Residue swaps in a nanobody modelled against a ubiquitin-like domain

The target was a ubiquitin-like domain-containing protein from Bilateria, with the sequence: QINLKLILVSGKTKEFLFYPSDCVGVITQHVYENWPSGWSDEVLPPRNILRLIYQGRFLHGNVTLGALHLHPGSTTVMHLVMREQLPEPNYQGLV

The starting nanobody, numbered sequentially along its chain, was: EVQLVESGGGVVQPGGSLRLSCVASRIFENIIFMAWYRQTPGNQRDWLATIHLAGITEYADSVKGRFTVSRDNAKNTVYLQMNSLRPEDTALYYCRDDIGSYWGQGTLVTVSS

Co-folded model of the target and the binder:
């Protein structure tokens, strides 16, 4: 299993275990449905708009942890944010 | 749209140090994280370090212990302090924010004896 340390904008953290076959959409749904008690003072929207950020990039919902080549036995940090829409992938300075 | 300008690159001998800067045009409290990358010719950009609004930092294994990312909210600036530089650190260095701004021109670091 892969240990994810999720960090909120507030700086609060919580660790979760997932399998390499788990995609980001499953992960964010799990966290939404199992909102940690230590995060009770965070405003959780009435609709799941949780997004994960890894290595400076938003992860799309169909990306699996296995596709990210994460190392089992070490902790991977990702940021958990609330955002209605994901930004367009990879804008270049040239159009 | 946020503009990011990298600076501080140069030529340095192995074992030397440089401090890179990344200046953002938008107000820093609206930026959840900033990240540094580098690129060598013929390769994709590699992630190096991230600094978050709460001050939490992350590093790629290749630079951990040698590079330090920091931020100065008053100047809308993120820094990358690079110590113990090696020839393999020679690259074009870029920063990005959380909304995925355009890649700028970057700042060149050359480590050679």
């Amino acid at each position: 299993q892969i240990n994810l340390k999720l960090i909120l904008v507030s700086g609060k953290t919580k660790e979760f275990l997932f399998y390499p076959s788990d995609c980001v959409g499953v992960i964010t749904q799990h966290v939404y449905e199992n909102w940690p008690s230590g995060w009770s003072d965070e405003v959780l929207p009435p609709r799941n708009i949780l997004r994960l950020i890894y290595q400076g990039r938003f992860l799309h919902g169909n990306v699996t942890l296995g596709a990210l080549h994460l190392h089992p036995g070490s902790t991977t940090v990702m940021h958990l944010v609330m955002r209605e829409q994901l930004p367009e992938p990879n804008y270049q300075g040239l159009v | 749209e946020v503009q990011l300008v990298e600076s501080g690159g140069g030529v340095v001998q192995p074992g030397g140090s440089l401090r890179l800067s990344c200046v953002a045009s938008r107000i820093f409290e609206n930026i959840i994280f900033m990240a540094w990358y580098r690129q060598t010719p013929g390769n994709q950009r590699d992630w190096l370090a991230t600094i978050h609004l709460a001050g939490i930092t992350e590093y790629a294994d290749s630079v951990k212990g040698r590079f330090t990312v920091s931020r100065d909210n008053a100047k809308n600036t993120v820094y990358l302090q690079m110590n113990s530089l090696r020839p393999e650190d020679t690259a074009l260095y870029y920063c990005r924010d959380d909304i995925g701004s355009y890649w700028g021109q970057g700042t060149l670091v050359t480590v050679s004896s």

All structures and outcomes below are computational predictions, and none was checked by experiment.

The first variant swapped R to G at position 96, in the binder's CDR3, and was disfavored by the calculation. Neither it nor the starting design docked convincingly, so no contact could explain the difference.

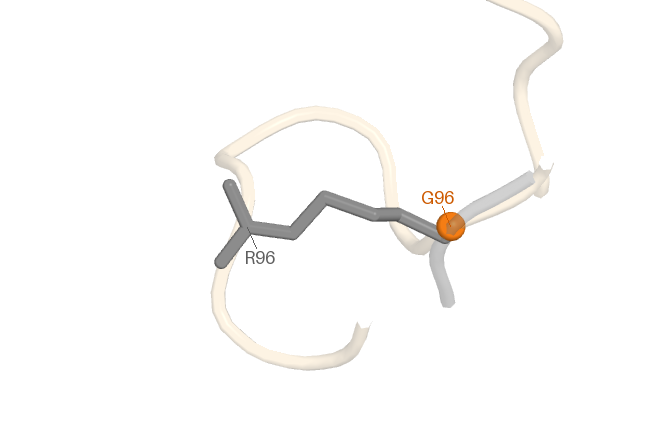
R to G at position 96, with the old binder overlaid on the new pose and no target residue near enough to draw; close-ups show old side chains in gray, new ones in orange and target residues in blue. The close-ups each come from a single predicted structure, whose polar contacts are dashed; a bond that most other predictions lack is treated as absent in the text.

Combining E to D at position 58 in CDR2 with G to R at position 100 in CDR3 was disfavored. The binder's placement remained uncertain, and the starting design stayed the current lead.

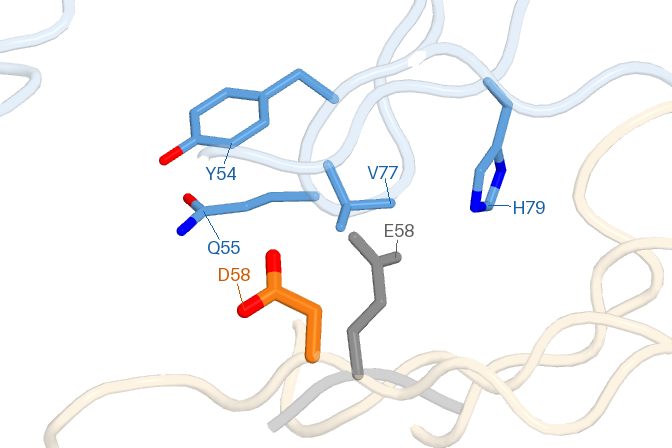
E to D at position 58, with target Y54, Q55, V77 and H79.

The calculation disfavored D to Y at position 98. Exchanging this CDR3 acid for an aromatic ring produced no reliable pose to interpret.

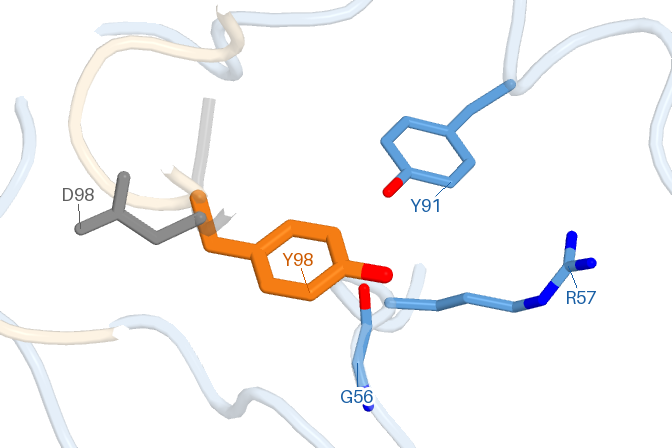
D to Y at position 98, with target G56, R57 and Y91.

A swap of T to V at position 50 was also disfavored. It replaced a hydroxyl with a methyl in CDR2 and left the docking unresolved.

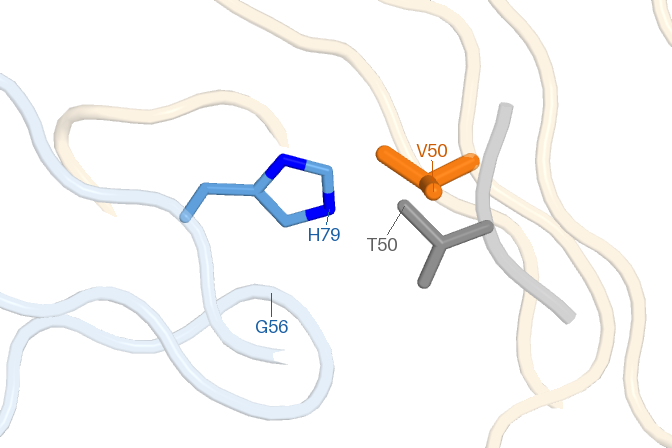
T to V at position 50, with target G56 and H79.

The pair H to N at position 52 and L to R at position 53 was strongly favored and became the current lead. A credible pose emerged, in which binder N52 lay against target V9 and hydrogen-bonded to its backbone, while binder R53 only grazed V9. A compact amide plausibly suited this loop's exposed backbone, although neither CDR2 swap was tried alone.

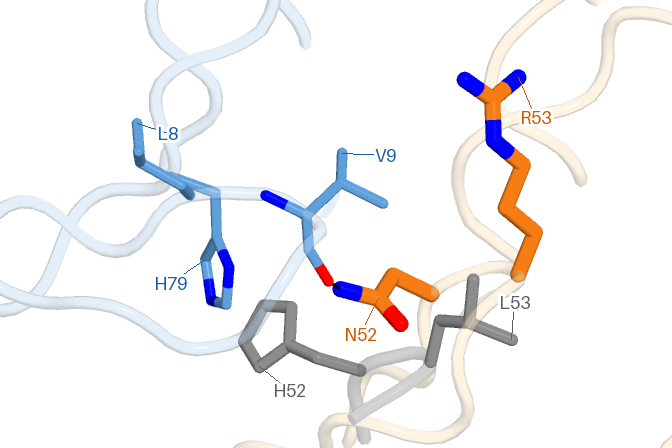
H to N at position 52 and L to R at position 53, with target L8, V9 and H79.

A variant with I to L at position 32, I to V at position 56 and R to V at position 96 was disfavored. In CDR1, L32 kept its predecessor's contact with target V81. Binder I56 had rested on target S10 and G11, whereas the shorter V56 only brushed I7, V9 and G11. Position 96 lost a faint contact with target Q92. Looser packing at 56 may have contributed.

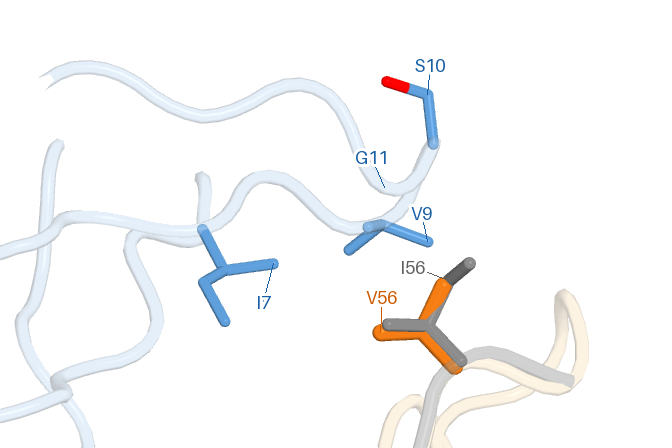
I to V at position 56, with target I7, V9, S10 and G11.

Swapping F to Y at position 33 and E to P at position 58 was strongly disfavored, and the pose became unreliable. Binder F33 had sat on target I53, H79 and V81, while binder E58 had contacted V77 and hydrogen-bonded to H79. A hydroxyl may fit that largely nonpolar patch poorly, and proline cannot supply the side-chain hydrogen bond, so either swap could have been responsible.

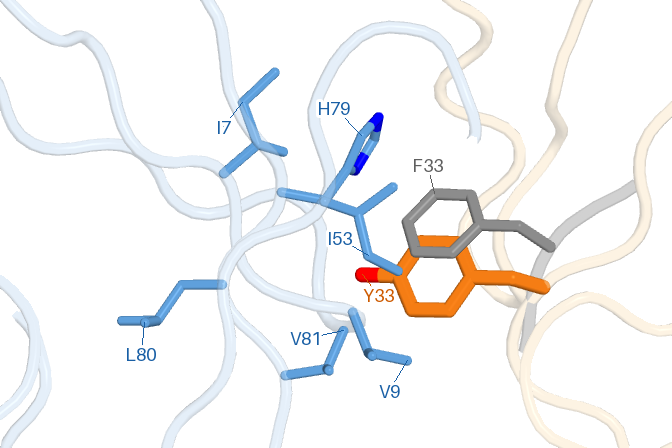
F to Y at position 33, with target I7, V9, I53, H79, L80 and V81.

On its own, F to L at position 33 was strongly disfavored. Leucine held target H79 but lost I53 and V81, and the binder shifted. Binder I32 moved from target V81 to V9, I99 reached V81, and R96 bonded to the backbone of target G56, but N52 lost its hydrogen bond to V9 and A54 its packing there. The broad phenyl ring apparently spanned a patch that leucine could not.

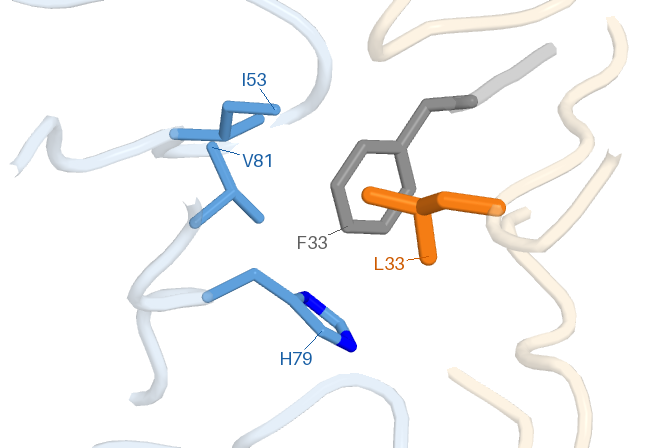
F to L at position 33, with target I53, H79 and V81.

The calculation strongly disfavored F to L at position 33 together with E to D at position 58. This time no dependable pose survived. Both binder residues had contacted target H79, and the shorter acid may have compounded the loss of the ring.

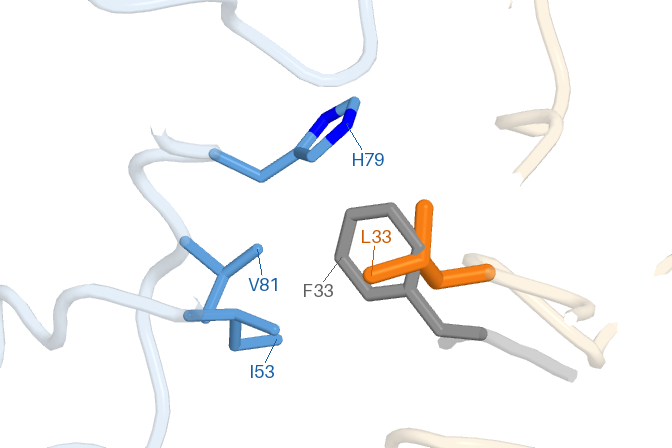
F to L at position 33, with target I53, H79 and V81.

The next variant, F to V at position 33, A to R at position 35 and R to Y at position 96, was strongly disfavored and had no clear placement. Binder A35 and R96 had only skimmed target G56 and Q92, respectively. Removing the F33 ring was a likely cause, though the bulk added at 35 could also have interfered.

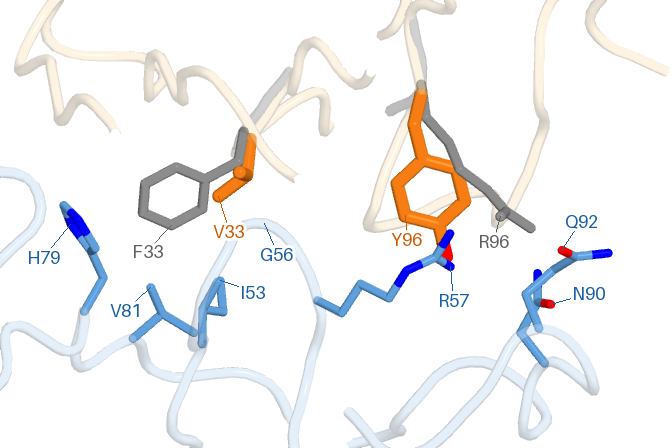
F to V at position 33 and R to Y at position 96, overlaid on the earlier pose, with target I53, G56, R57, H79, V81, N90 and Q92.

The single swap of D to M at position 98 was favored and was carried forward. Aspartate had contacted target F58 and formed a salt bridge with R83. Methionine gave up that bridge but packed against both I53 and F58, suggesting that a flexible nonpolar chain suited the site better. The pose shifted: binder W47 met target G56, I32 moved from V81 to V9, A54 lost its packing on V9, and the N52 hydrogen bond passed to the backbone of target L8.

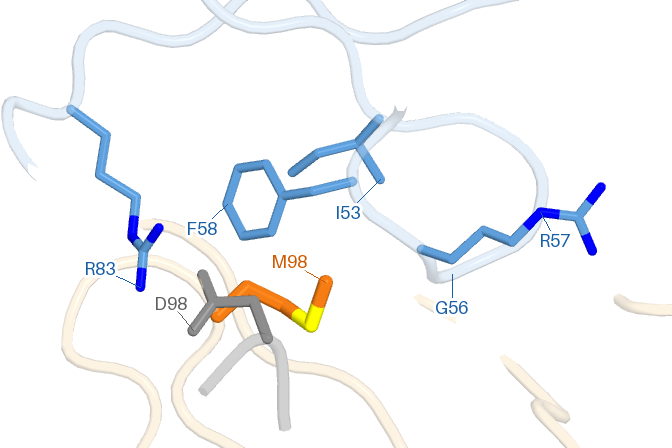
D to M at position 98, with target I53, G56, R57, F58 and R83.

Together, F to N at position 33, N to M at position 52 and M to W at position 98 were strongly disfavored. The variant no longer docked reliably. It put a polar residue on the nonpolar patch, removed the amide bonded to target L8 and added bulk beside target I53 and F58, and these effects could not be separated.

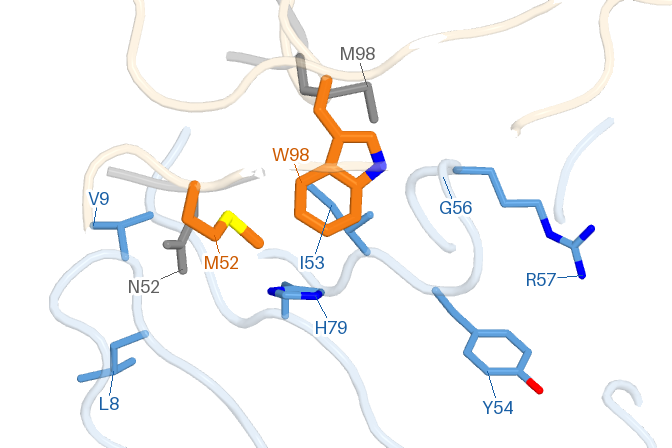
M to W at position 98 and N to M at position 52, overlaid on the earlier pose, with target L8, V9, I53, Y54, G56, R57 and H79.

The calculation disfavored E to V at position 29 with N to T at position 52. Position 29 made no lasting target contact in either form. Binder T52 lost the hydrogen bond to target L8 and only grazed V9 and H79, so threonine's shorter reach was the likelier explanation.

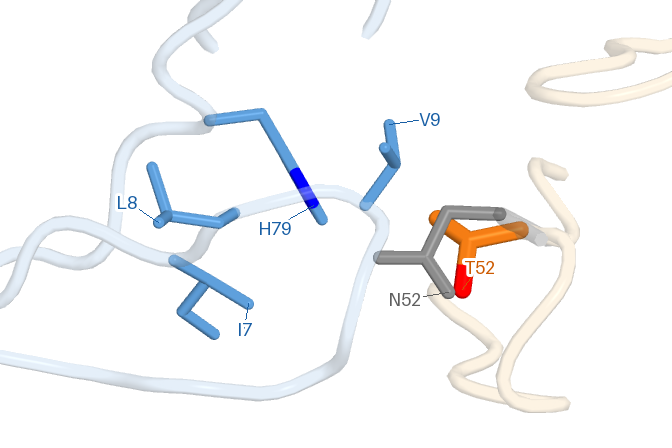
N to T at position 52, with target I7, L8, V9 and H79.

A variant carrying I to E at position 32, I to L at position 99 and S to E at position 101 was favored and became the current lead. Binder E101 replaced serine's hydrogen bond to target R83 with packing and a salt bridge. L99 stayed on target V81, and the backbone hydrogen bond to R83 passed from binder position 99 to M98. E32 touched target V9 more lightly than isoleucine had. The new charge pair was a plausible source of the gain, but no variant isolated it.

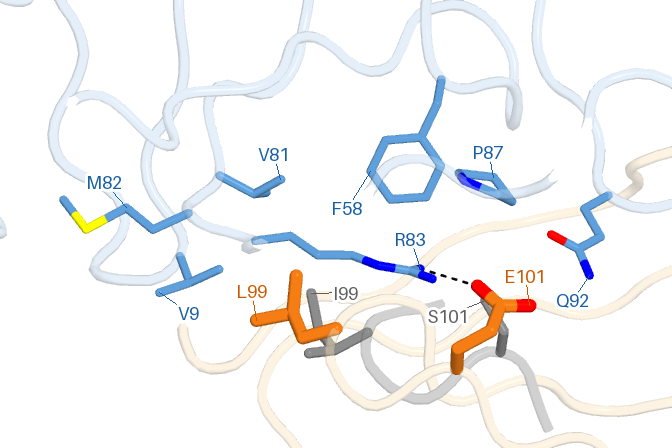
S to E at position 101 and I to L at position 99, with target V9, F58, V81, M82, R83, P87 and Q92.

Pairing F to L at position 33 with A to G at position 54 was disfavored. Leucine again kept only target H79, giving up V9, I53 and V81. Binder G54 retained the backbone hydrogen bond to target V9 but lost alanine's packing on S10, and M98 lost its contacts with target F58 and R83. New contacts from binder E32 and R53 to V9, and from T50 to H79, evidently did not compensate.

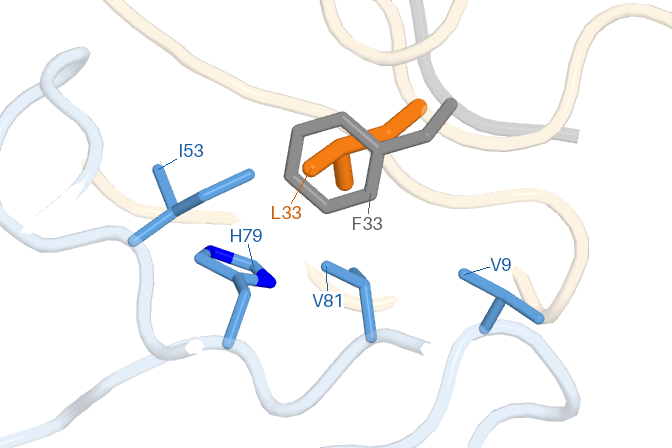
F to L at position 33, with target V9, I53, H79 and V81.

The set of N to T at position 52, A to G at position 54 and E to D at position 58 was strongly disfavored. Binder T52 still lay on target V9 but lacked the bond to L8, G54 lost S10, and D58 no longer reached H79. Binder R53 also came off V9. Shortening these side chains appeared to loosen CDR2 along its length.

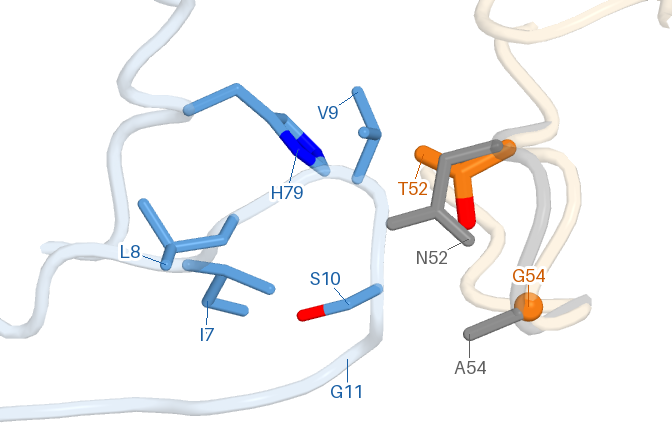
N to T at position 52 and A to G at position 54, with target I7, L8, V9, S10, G11 and H79.

The calculation strongly disfavored M to V at position 34, N to T at position 52 and E to D at position 58. Neither residue at 34 engaged the target steadily, and the hydrogen bonds to target L8 and H79 again disappeared. Binder I56 and E101 lost their packing on target G11 and R83, respectively, although G100 gained a backbone bond to R83. The repeated pattern suggested that the swaps at 52 and 58 were costly together.

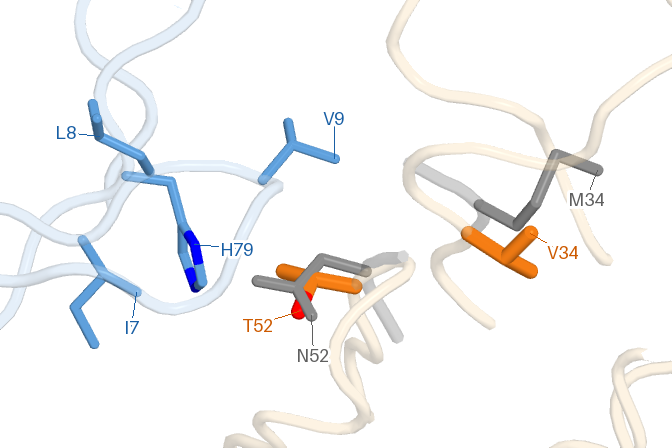
N to T at position 52 and M to V at position 34, with target I7, L8, V9 and H79.

A variant with R to H at position 53, E to M at position 58 and L to Q at position 99 was strongly disfavored and yielded no trustworthy pose. The original residues had contacted target V9, H79 and V81, respectively. Losing the acid at H79 and placing a polar amide against V81 may both have mattered.

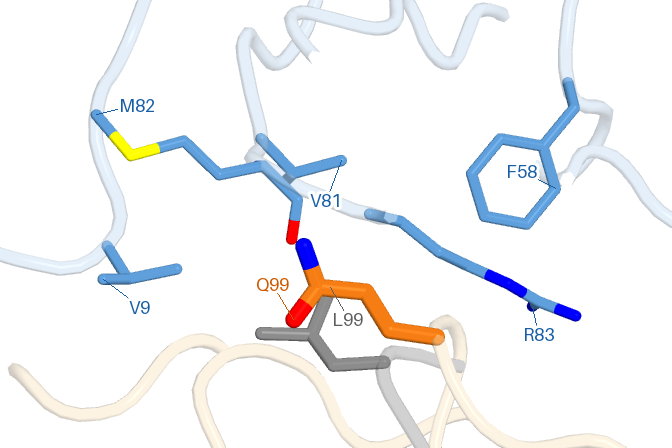
L to Q at position 99, overlaid on the earlier pose, with target V9, F58, V81, M82 and R83.

The best design overall carried E32, N52, R53, M98, L99 and E101. It was strongly favored over the start and had a confidently predicted interface. Its sequence was: EVQLVESGGGVVQPGGSLRLSCVASRIFENIEFMAWYRQTPGNQRDWLATINRAGITEYADSVKGRFTVSRDNAKNTVYLQMNSLRPEDTALYYCRDMLGEYWGQGTLVTVSS

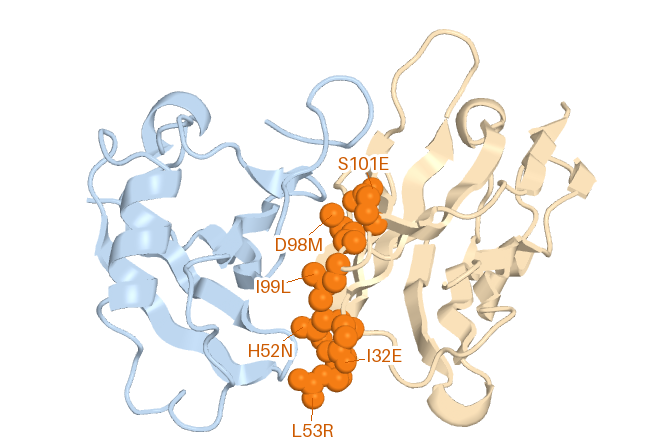
The final complex, with the target in pale blue, the binder in pale orange and side chains that differ from the start as orange spheres.

The predictions favored nonpolar cover for the target's strand surface: binder F33 across V9, I53, H79 and V81, M98 on I53 and F58, and L99 on V81. Around the target's V9 loop, they favored an amide at binder position 52 bonding to the L8 backbone, with R53 on V9, A54 on S10 and I56 on I7 and G11. Glutamates at binder positions 58 and 101 met target H79 and R83, while framework Y37 and W47 engaged the loop around target G56. Binder R96 remained near the like-charged R83, though no variant replacing it was favored.

The clearest swap to avoid was leucine in place of F33, and every other variant replacing that ring was disfavored too. The calculation also disfavored variants that replaced N52 or E58, trimmed A54 or I56, or made position 99 polar, although those swaps always came with others.